User: How can a binder cover a patch of strands and loops where methionine, leucine and tyrosine lie among acidic and basic side chains? It must bury greasy surface without stranding charges. The target is an HTH LytTR-type domain-containing protein from Bacteroidota, and the binder is a 72-residue helical minibinder.

Target: MQDESLVLNSPNQTLSQTKHDFVFVKSEYKIIKIKLDDIMFCEGMKDYTQIYVNGRMQPVLTLQNLKNFSSRLPESQFVRVHRSFVISLQHIETISRNEISIGKKIVPIGNSYRNDFFNIIEQYS

Starting binder: SLIEKLIKFLYSIMRKIFDVRREVQDIIDNEDGEEKEIAKKIDDILGKMRKIAAEIAEILIEIYIELEKKKQ

Computed backbone of the complex, before any changes:
Amino acid sequence: MQDESLVLNSPNQTLSQTKHDFVFVKSEYKIIKIKLDDIMFCEGMKDYTQIYVNGRMQPVLTLQNLKNFSSRLPESQFVRVHRSFVISLQHIETISRNEISIGKKIVPIGNSYRNDFFNIIEQYS
Amino acid sequence: SLIEKLIKFLYSIMRKIFDVRREVQDIIDNEDGEEKEIAKKIDDILGKMRKIAAEIAEILIEIYIELEKKKQ
């Protein structure tokens, strides 16, 4: 309710900068609307990705690799932390030296992703 | 419908293939020599199996769409 007032103060800029809070994902014979706030993390395996969505019993499988799918997610909310994992910042519960806890899942932090990830975390500290 | 069930079944197969490839990738990452090379070959085959399952699913999806058009 209050968030929509920000768009009215700079119509040309705010119209071009309006963000969507969802993504449409083709899976099976359907296009599924997924709220960004419900995505906990994504796991990639070569040429396809499983999207773990809060409130769903099974991940959503999409025939896109992790890089291509995650490029559709805002960098302000989602961070790649491993060759196989992109995580949602708002769903992180704990961070240790080499691991991230998100719900029941323990996600590893890849060596080449460490510096960028911890620099991002520092911004929230 | 039967076609919907078959599509869901093929996606379940792709999920199972995902799980097996995760285990095979662990072998590739942690082993050396012959075991690593065998695991790479197995992963290549699993990738082909996943693509075949996806091709069958796409055909079934095309059939499903055509049948839904006839209901209109």
């Amino acid at each position: 309710m209050q968030d929509e007032s920000l768009v009215l103060n700079s119509p040309n800029q705010t119209l071009s900068q309006t963000k969507h809070d969802f993504v449409f994902v083709k899976s099976e014979y359907k296009i599924i609307k997924i709220k960004l706030d419900d995505i906990m993390f994504c796991e990639g395996m070569k040429d396809y990705t499983q999207i773990y969505v809060n409130g769903r019993m099974q991940p959503v499988l999409t025939l896109q690799n992790l890089k291509n799918f995650s490029s559709r997610l805002p960098e302000s909310q989602f961070v790649r932390v491993h060759r196989s994992f992109v995580i949602s910042l708002q769903h992180i519960e704990t961070i240790s030296r080499n691991e991230i806890s998100i719900g029941k899942k323990i996600v590893p932090i890849g060596n080449s992703y460490r510096n960028d990830f911890f620099n991002i975390i520092e911004q929230y500290s | 419908s039967l076609i919907e069930k078959l599509i869901k079944f093929l996606y379940s197969i792709m999920r199972k293939i995902f799980d097996v490839r995760r285990e095979v990738q662990d072998i590739i990452d942690n082993e050396d020599g012959e075991e690593k090379e065998i695991a790479k070959k197995i992963d290549d085959i699993l990738g082909k199996m996943r693509k075949i399952a996806a091709e069958i699913a796409e055909i079934l999806i095309e059939i499903y769409i055509e049948l839904e058009k006839k209901k209109q």

Advisor: All structures and binding outcomes here are computed predictions, with no assay behind them. Each mutant is compared with the baseline, the best design up to that point.

User: Binder K36, in helix 2, makes no lasting target contact. Is K36G predicted to bind worse?

Advisor: No, about equally. Glycine makes no lasting contact either, which probably explains the indifference. The baseline keeps K36.

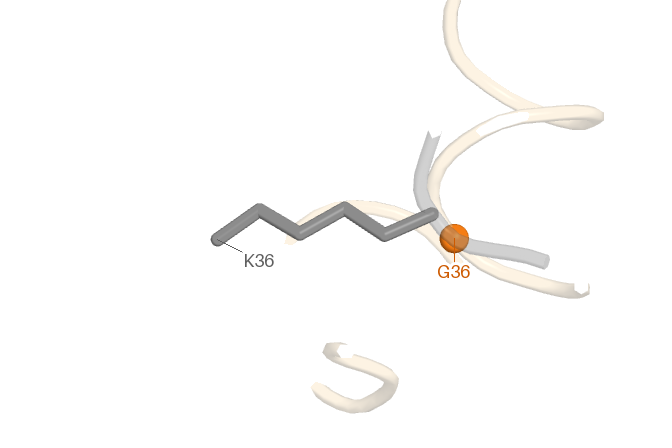
K36G, with the old side chain gray and the new residue orange; target residues, blue in other close-ups, are too distant to appear. In every panel, a dashed line is a polar contact in that particular model; only those that persist from model to model count as bonds in the text.

User: Binder F18, in helix 1, rests against target E43, G44, M45, Y48 and Q50, with a backbone hydrogen bond to Y48. Explain what F18W does.

Advisor: It impairs predicted binding, so F18 stays. Tryptophan keeps those neighbours and adds target T49, but the hydrogen bond disappears, as does binder D29's salt bridge to target R83. The larger ring may shift the helix.

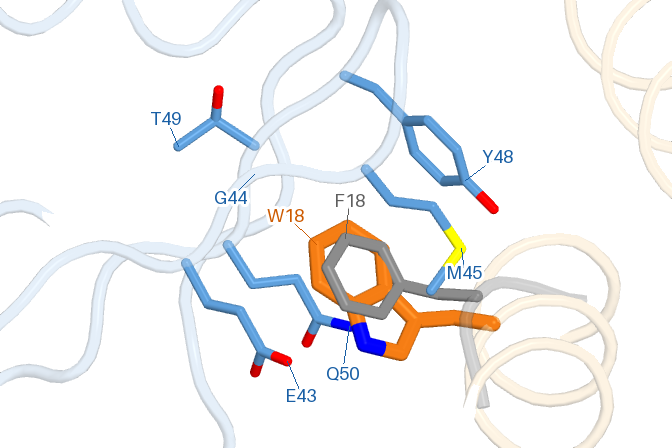
F18W among target E43, G44, M45, Y48, T49 and Q50.

User: In helix 1, binder Y11 touches target S27, E28 and L61 and hydrogen-bonds to E28's backbone, while binder M14 meets target L63. Is Y11H+M14E a help, a hindrance, or neither?

Advisor: A large predicted hindrance, with no reliable bound arrangement. Placing an acid beside leucine could be costly, though the two replacements cannot be separated here.

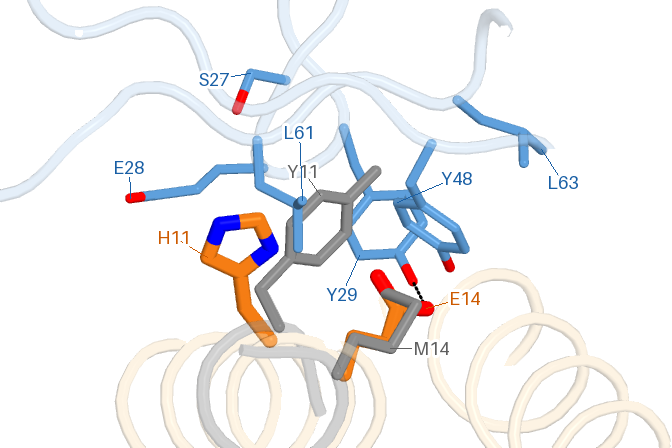
Y11H+M14E near target S27, E28, L61 and L63.

User: In helix 1, binder R21 lies against target M45, near the like-charged K46, and binder Q25 grazes target K46 and R83. Sort R21I+Q25D: stronger binder, weaker binder, or no change.

Advisor: A much weaker binder, by prediction. Removing a repulsion sounds attractive, but no dependable complex emerges, so contacts cannot explain the result.

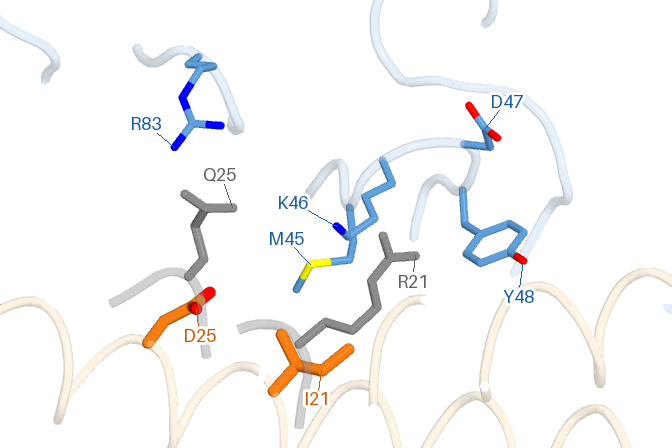
R21I+Q25D near target M45, K46 and R83.

User: Binder D29, in helix 1, forms a salt bridge with target R83; binder E58, in helix 2, has no stable partner. Is D29Y+E58W expected to bind worse?

Advisor: Yes, worse. The tyrosine leans on target R83 and the tryptophan on target L63. Both the R83 salt bridge and that between binder D43 and target K46 vanish, perhaps outweighing the added packing.

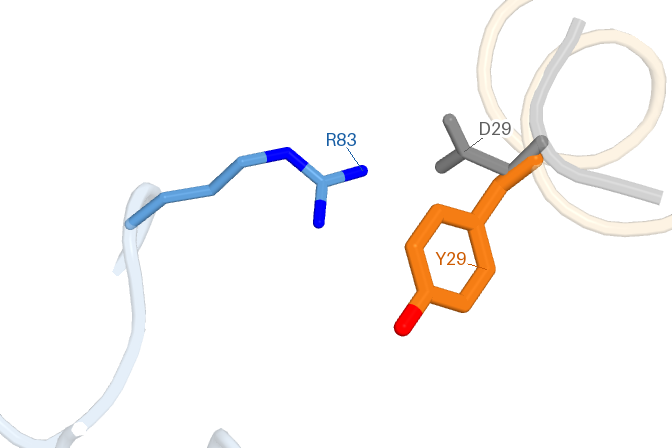
D29Y beside target R83.

User: Binder D29 pairs with target R83. In helix 2, binder D43 pairs with target K46, and binder Y64 touches target Y29. Explain what D29W+D43Y+Y64I does.

Advisor: It severely impairs predicted binding, leaving the binder's placement uncertain. Removing two charge partners and an aromatic contact together may be too much, but no single replacement can be blamed.

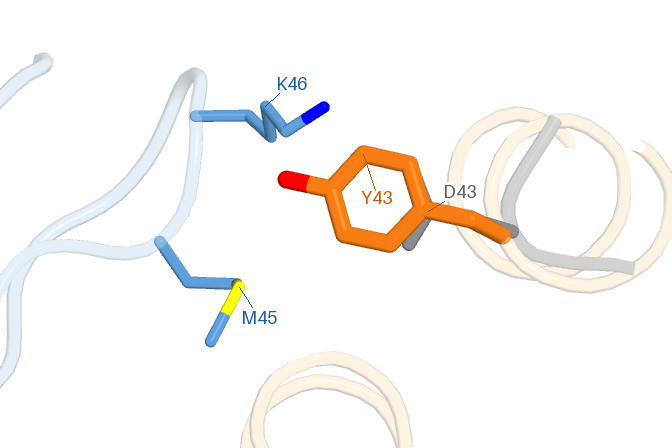
D43Y, laid onto the earlier design's pose, beside target M45 and K46.

User: Binder R15, in helix 1, hydrogen-bonds to target P59's backbone and touches L61; binder R21 meets target M45. What is your verdict on R15S+R21W: help, hindrance, or neither?

Advisor: A major hindrance in the predictions. Serine hydrogen-bonds to target Q50, and tryptophan touches target M45 and S84. Despite extra packing elsewhere, binder F18 loses its backbone bond to target Y48. Losing R15's reach may matter, as may the tryptophan's bulk.

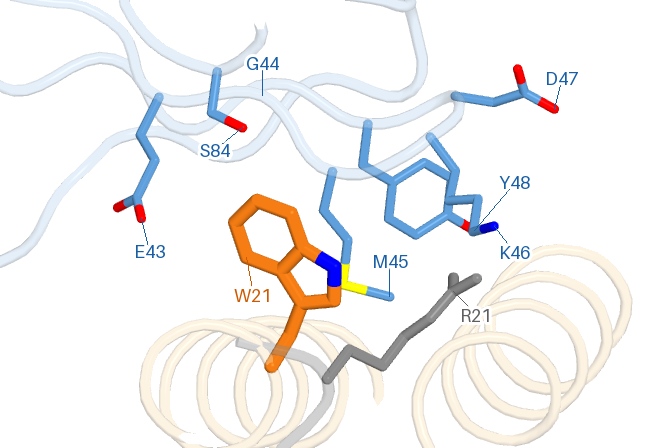
R21W near target M45, K46 and S84.

User: Binder M14 sits against target L63. Does M14N belong under stronger, weaker, or no change?

Advisor: Far weaker, as computed, with no trustworthy bound structure. This lone replacement suggests that position 14 needs a nonpolar side chain: an amide beside leucine would give up water without gaining a partner.

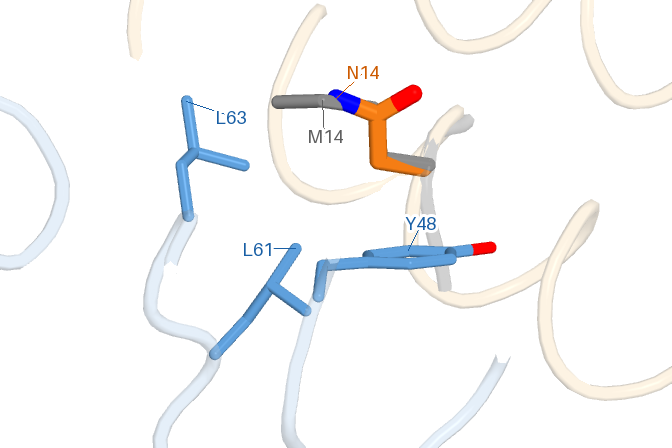
M14N near target Y48, L61 and L63.

User: Binder E58 has no persistent target contact. Is E58H predicted to bind worse?

Advisor: Yes, far worse. Histidine reaches target L63, but that contact does not explain so large a drop. The starting design remains the baseline.

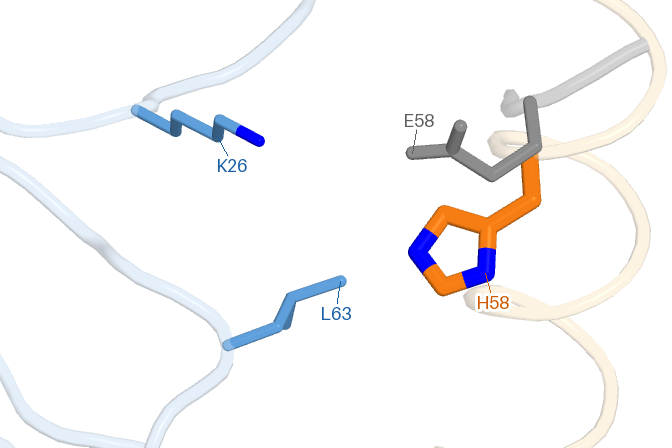
E58H near target K26 and L63.

User: Binder R50, in helix 2, forms a salt bridge with target D47 and lies against Y48. Explain what R50Q does.

Advisor: It enhances predicted binding and becomes the baseline. Glutamine still touches target Y48, and binder Q25 now meets target M45. The salt bridge goes, along with the hydrogen bonds of binder R15 and F18, but binder R21 no longer sits close to target K46's charge. Relief of that repulsion may contribute, though the contacts give no clear explanation.

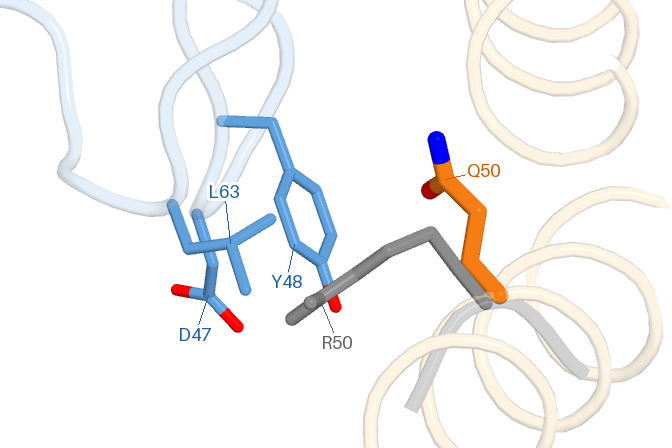
R50Q near target D47, Y48 and L63.

User: Binder F18 covers the strand patch around target G44, binder D29 pairs with target R83, and binder A54, in helix 2, skims target Y48 and L63. Does F18M+D29Y+A54S help, hinder, or do neither?

Advisor: It greatly hinders modelled binding. The tyrosine hydrogen-bonds to target R83 and the serine to target Y48, but methionine retains only target M45 and Q50. The new bonds apparently cannot offset the lost ring and salt bridge.

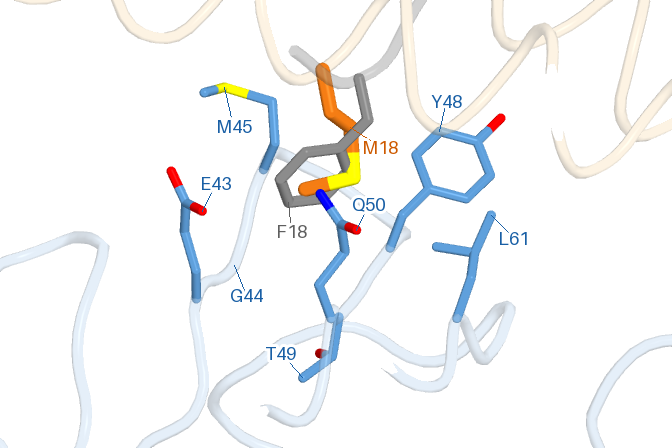
F18M near target G44, M45, Y48 and Q50.

User: Binder R21 touches target M45 and K46, binder Q25 touches target M45, and binder A54 just reaches target Y48 and L63. Sort R21L+Q25N+A54G: stronger, weaker, or unchanged.

Advisor: Stronger by prediction, and all three enter the baseline. Leucine rests on target M45, asparagine hydrogen-bonds to target R83, and glycine remains marginal. Binder Y11 and M14 gain contact with target L63, while binder F18 loses target Y48. Leucine plausibly suits a methionine flanked by lysine, but credit belongs to the set.

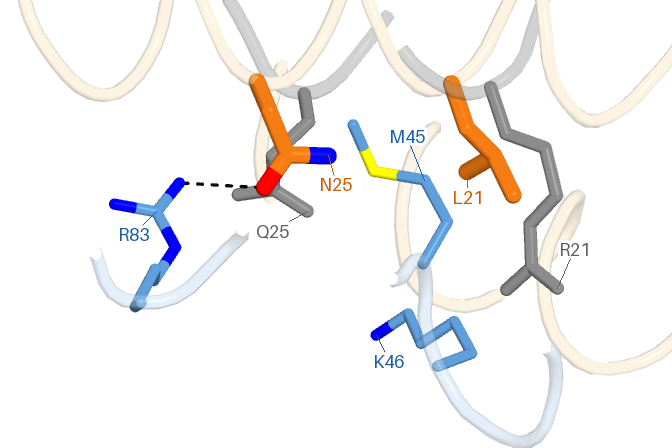
R21L+Q25N beside target M45, K46 and R83.

User: Binder E4, early in helix 1, touches target Y29; binder M14 now meets target Y48 and L63. Is E4K+M14L expected to bind worse?

Advisor: No, better, making this the baseline. Lysine keeps target Y29, and leucine settles against target Y48 and L61. Binder Q50 gains hydrogen bonds to the backbone of target M45 and D47, while binder K51 loses one to target Y48. Branched leucine may seat the helices better, although neither replacement is tested alone.

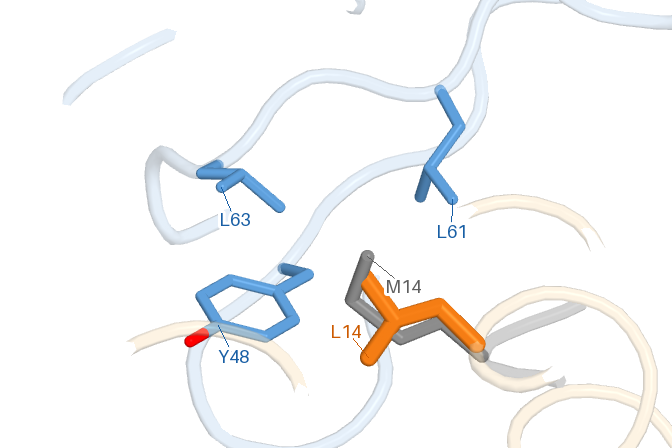
M14L near target Y48, L61 and L63.

User: Binder K8, in helix 1, touches target Y29; binder F18 covers its strand patch; and binder I61, in helix 2, meets target E28. Explain what K8Q+F18R+I61T does.

Advisor: It sharply impairs predicted binding. Glutamine keeps target Y29, but threonine hardly reaches target E28, and arginine contacts only target Q50, with a hydrogen bond. Binder R15 swaps target P59 and L61 for a salt bridge with E28. Uncovering the strand patch is a plausible contributor.

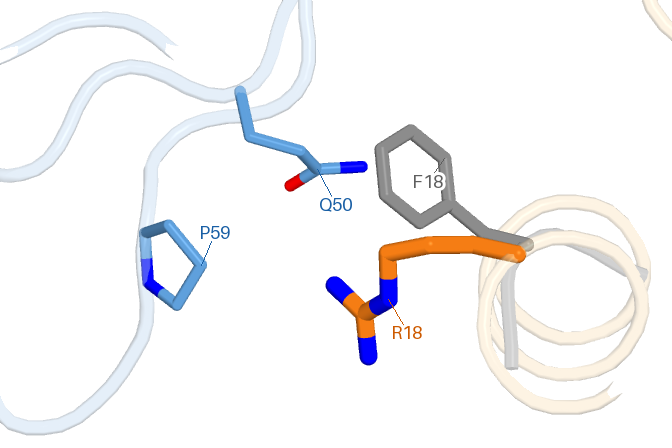
F18R, with the old binder laid onto the new pose, near target Q50 and P59.

User: Binder D29 still pairs with target R83. Your verdict on D29L: help, hindrance, or neither?

Advisor: A predicted hindrance. Leucine finds no lasting partner. With nothing else replaced, this suggests that the salt bridge is useful.

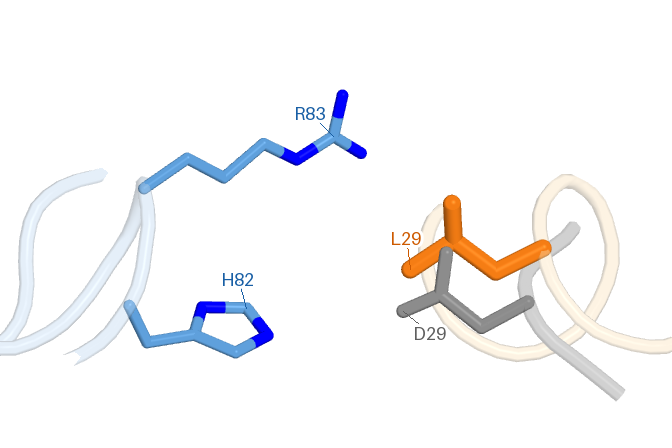
D29L near target H82 and R83.

User: Binder F18 contacts target E43, G44, M45, T49 and Q50, and binder K51, in helix 2, pairs with target D47. Classify F18E+K51A as stronger, weaker, or unchanged.

Advisor: Much weaker, as modelled. Glutamate touches target M45 and hydrogen-bonds to target Q50 but abandons the rest. Alanine cannot form the salt bridge, and binder N25 loses its bond to target R83. Any of these losses could contribute.

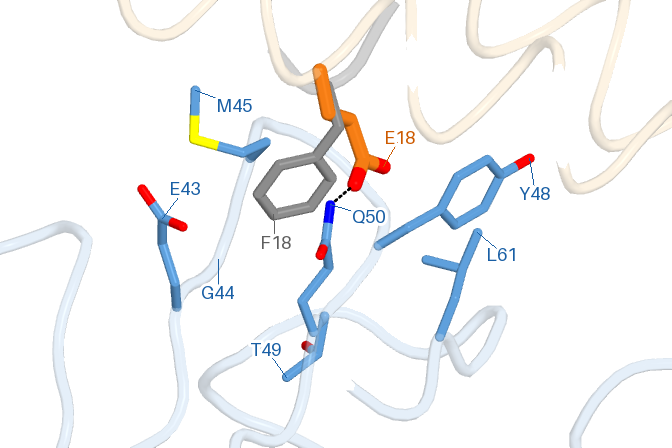
F18E near target E43, M45 and Q50.

User: In helix 1, binder K4 touches target Y29, binder I7 touches target E28 and Y29, and binder D29 pairs with target R83. Is K4R+I7W+D29I predicted to bind worse?

Advisor: Yes, far worse, and the binder cannot be placed with confidence. Isoleucine removes the charge pair and tryptophan might crowd the target loop, but their shares are unknown.

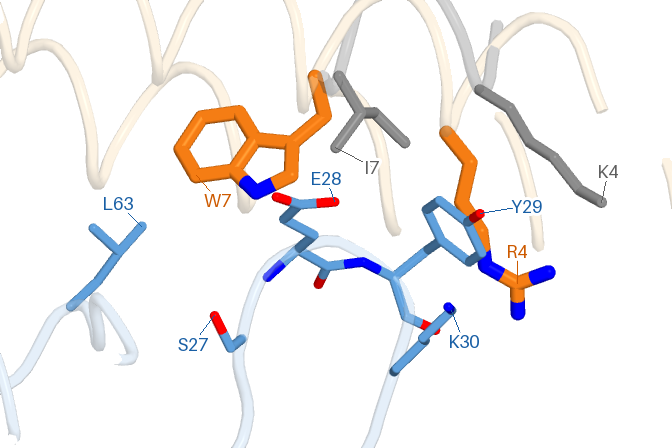
K4R+I7W, laid onto the earlier design's pose, near target E28, Y29 and K30.

User: Binder Y11 contacts target S27, E28, L61 and L63 and hydrogen-bonds to E28's backbone; binder Y64 touches target Y29. Explain what Y11I+Y64M does.

Advisor: It impairs computed binding, so the baseline stands. Methionine keeps target Y29, but isoleucine touches only target E28, without the hydrogen bond. Binder K4 and I7 also lose their loop contacts. Tyrosine's length and hydroxyl at position 11 probably help secure this end.

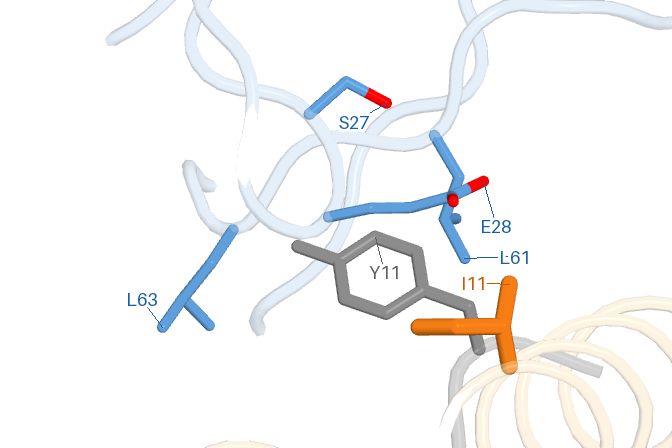
Y11I near target S27, E28, L61 and L63.

User: Which design is best overall?

Advisor: The one carrying E4K+M14L+R21L+Q25N+R50Q+A54G. It is predicted to bind far better than the start, with a confidently modelled interface.

Final binder: SLIKKLIKFLYSILRKIFDVLREVNDIIDNEDGEEKEIAKKIDDILGKMQKIAGEIAEILIEIYIELEKKKQ

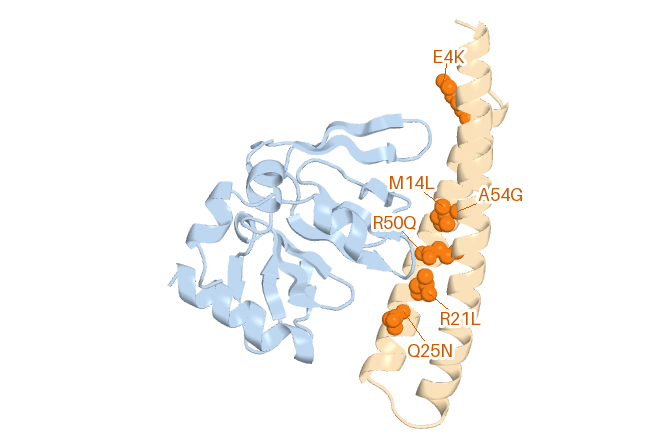
The final complex, with the target pale blue, the binder pale orange and side chains differing from the start as orange spheres.

User: What does this target want from a binder?

Advisor: The predictions favor an aromatic and aliphatic stripe along helix 1. Binder Y11 links the target's E28 loop to L61 and L63, binder L14 meets target Y48 and L61, binder F18 covers the strands around target G44, and binder L21 rests on target M45. Binder positions 4, 7, 8 and 64 surround target Y29.

Around that stripe, they favor matched polar partners: binder N25 and D29 for target R83, binder R15 for target P59's backbone, and binder R22, D43 and K51 for target E43, K46 and D47, respectively. Several of these pairings are never tested alone. At binder position 50, neutral glutamine is preferred to arginine despite the lost salt bridge.

The clearest things to avoid, from single replacements, are a polar residue like asparagine at 14, tryptophan at 18, loss of the acid at 29 and histidine at 58. Combined replacements also argue, less directly, against charge at 18 and against giving up tyrosine at 11.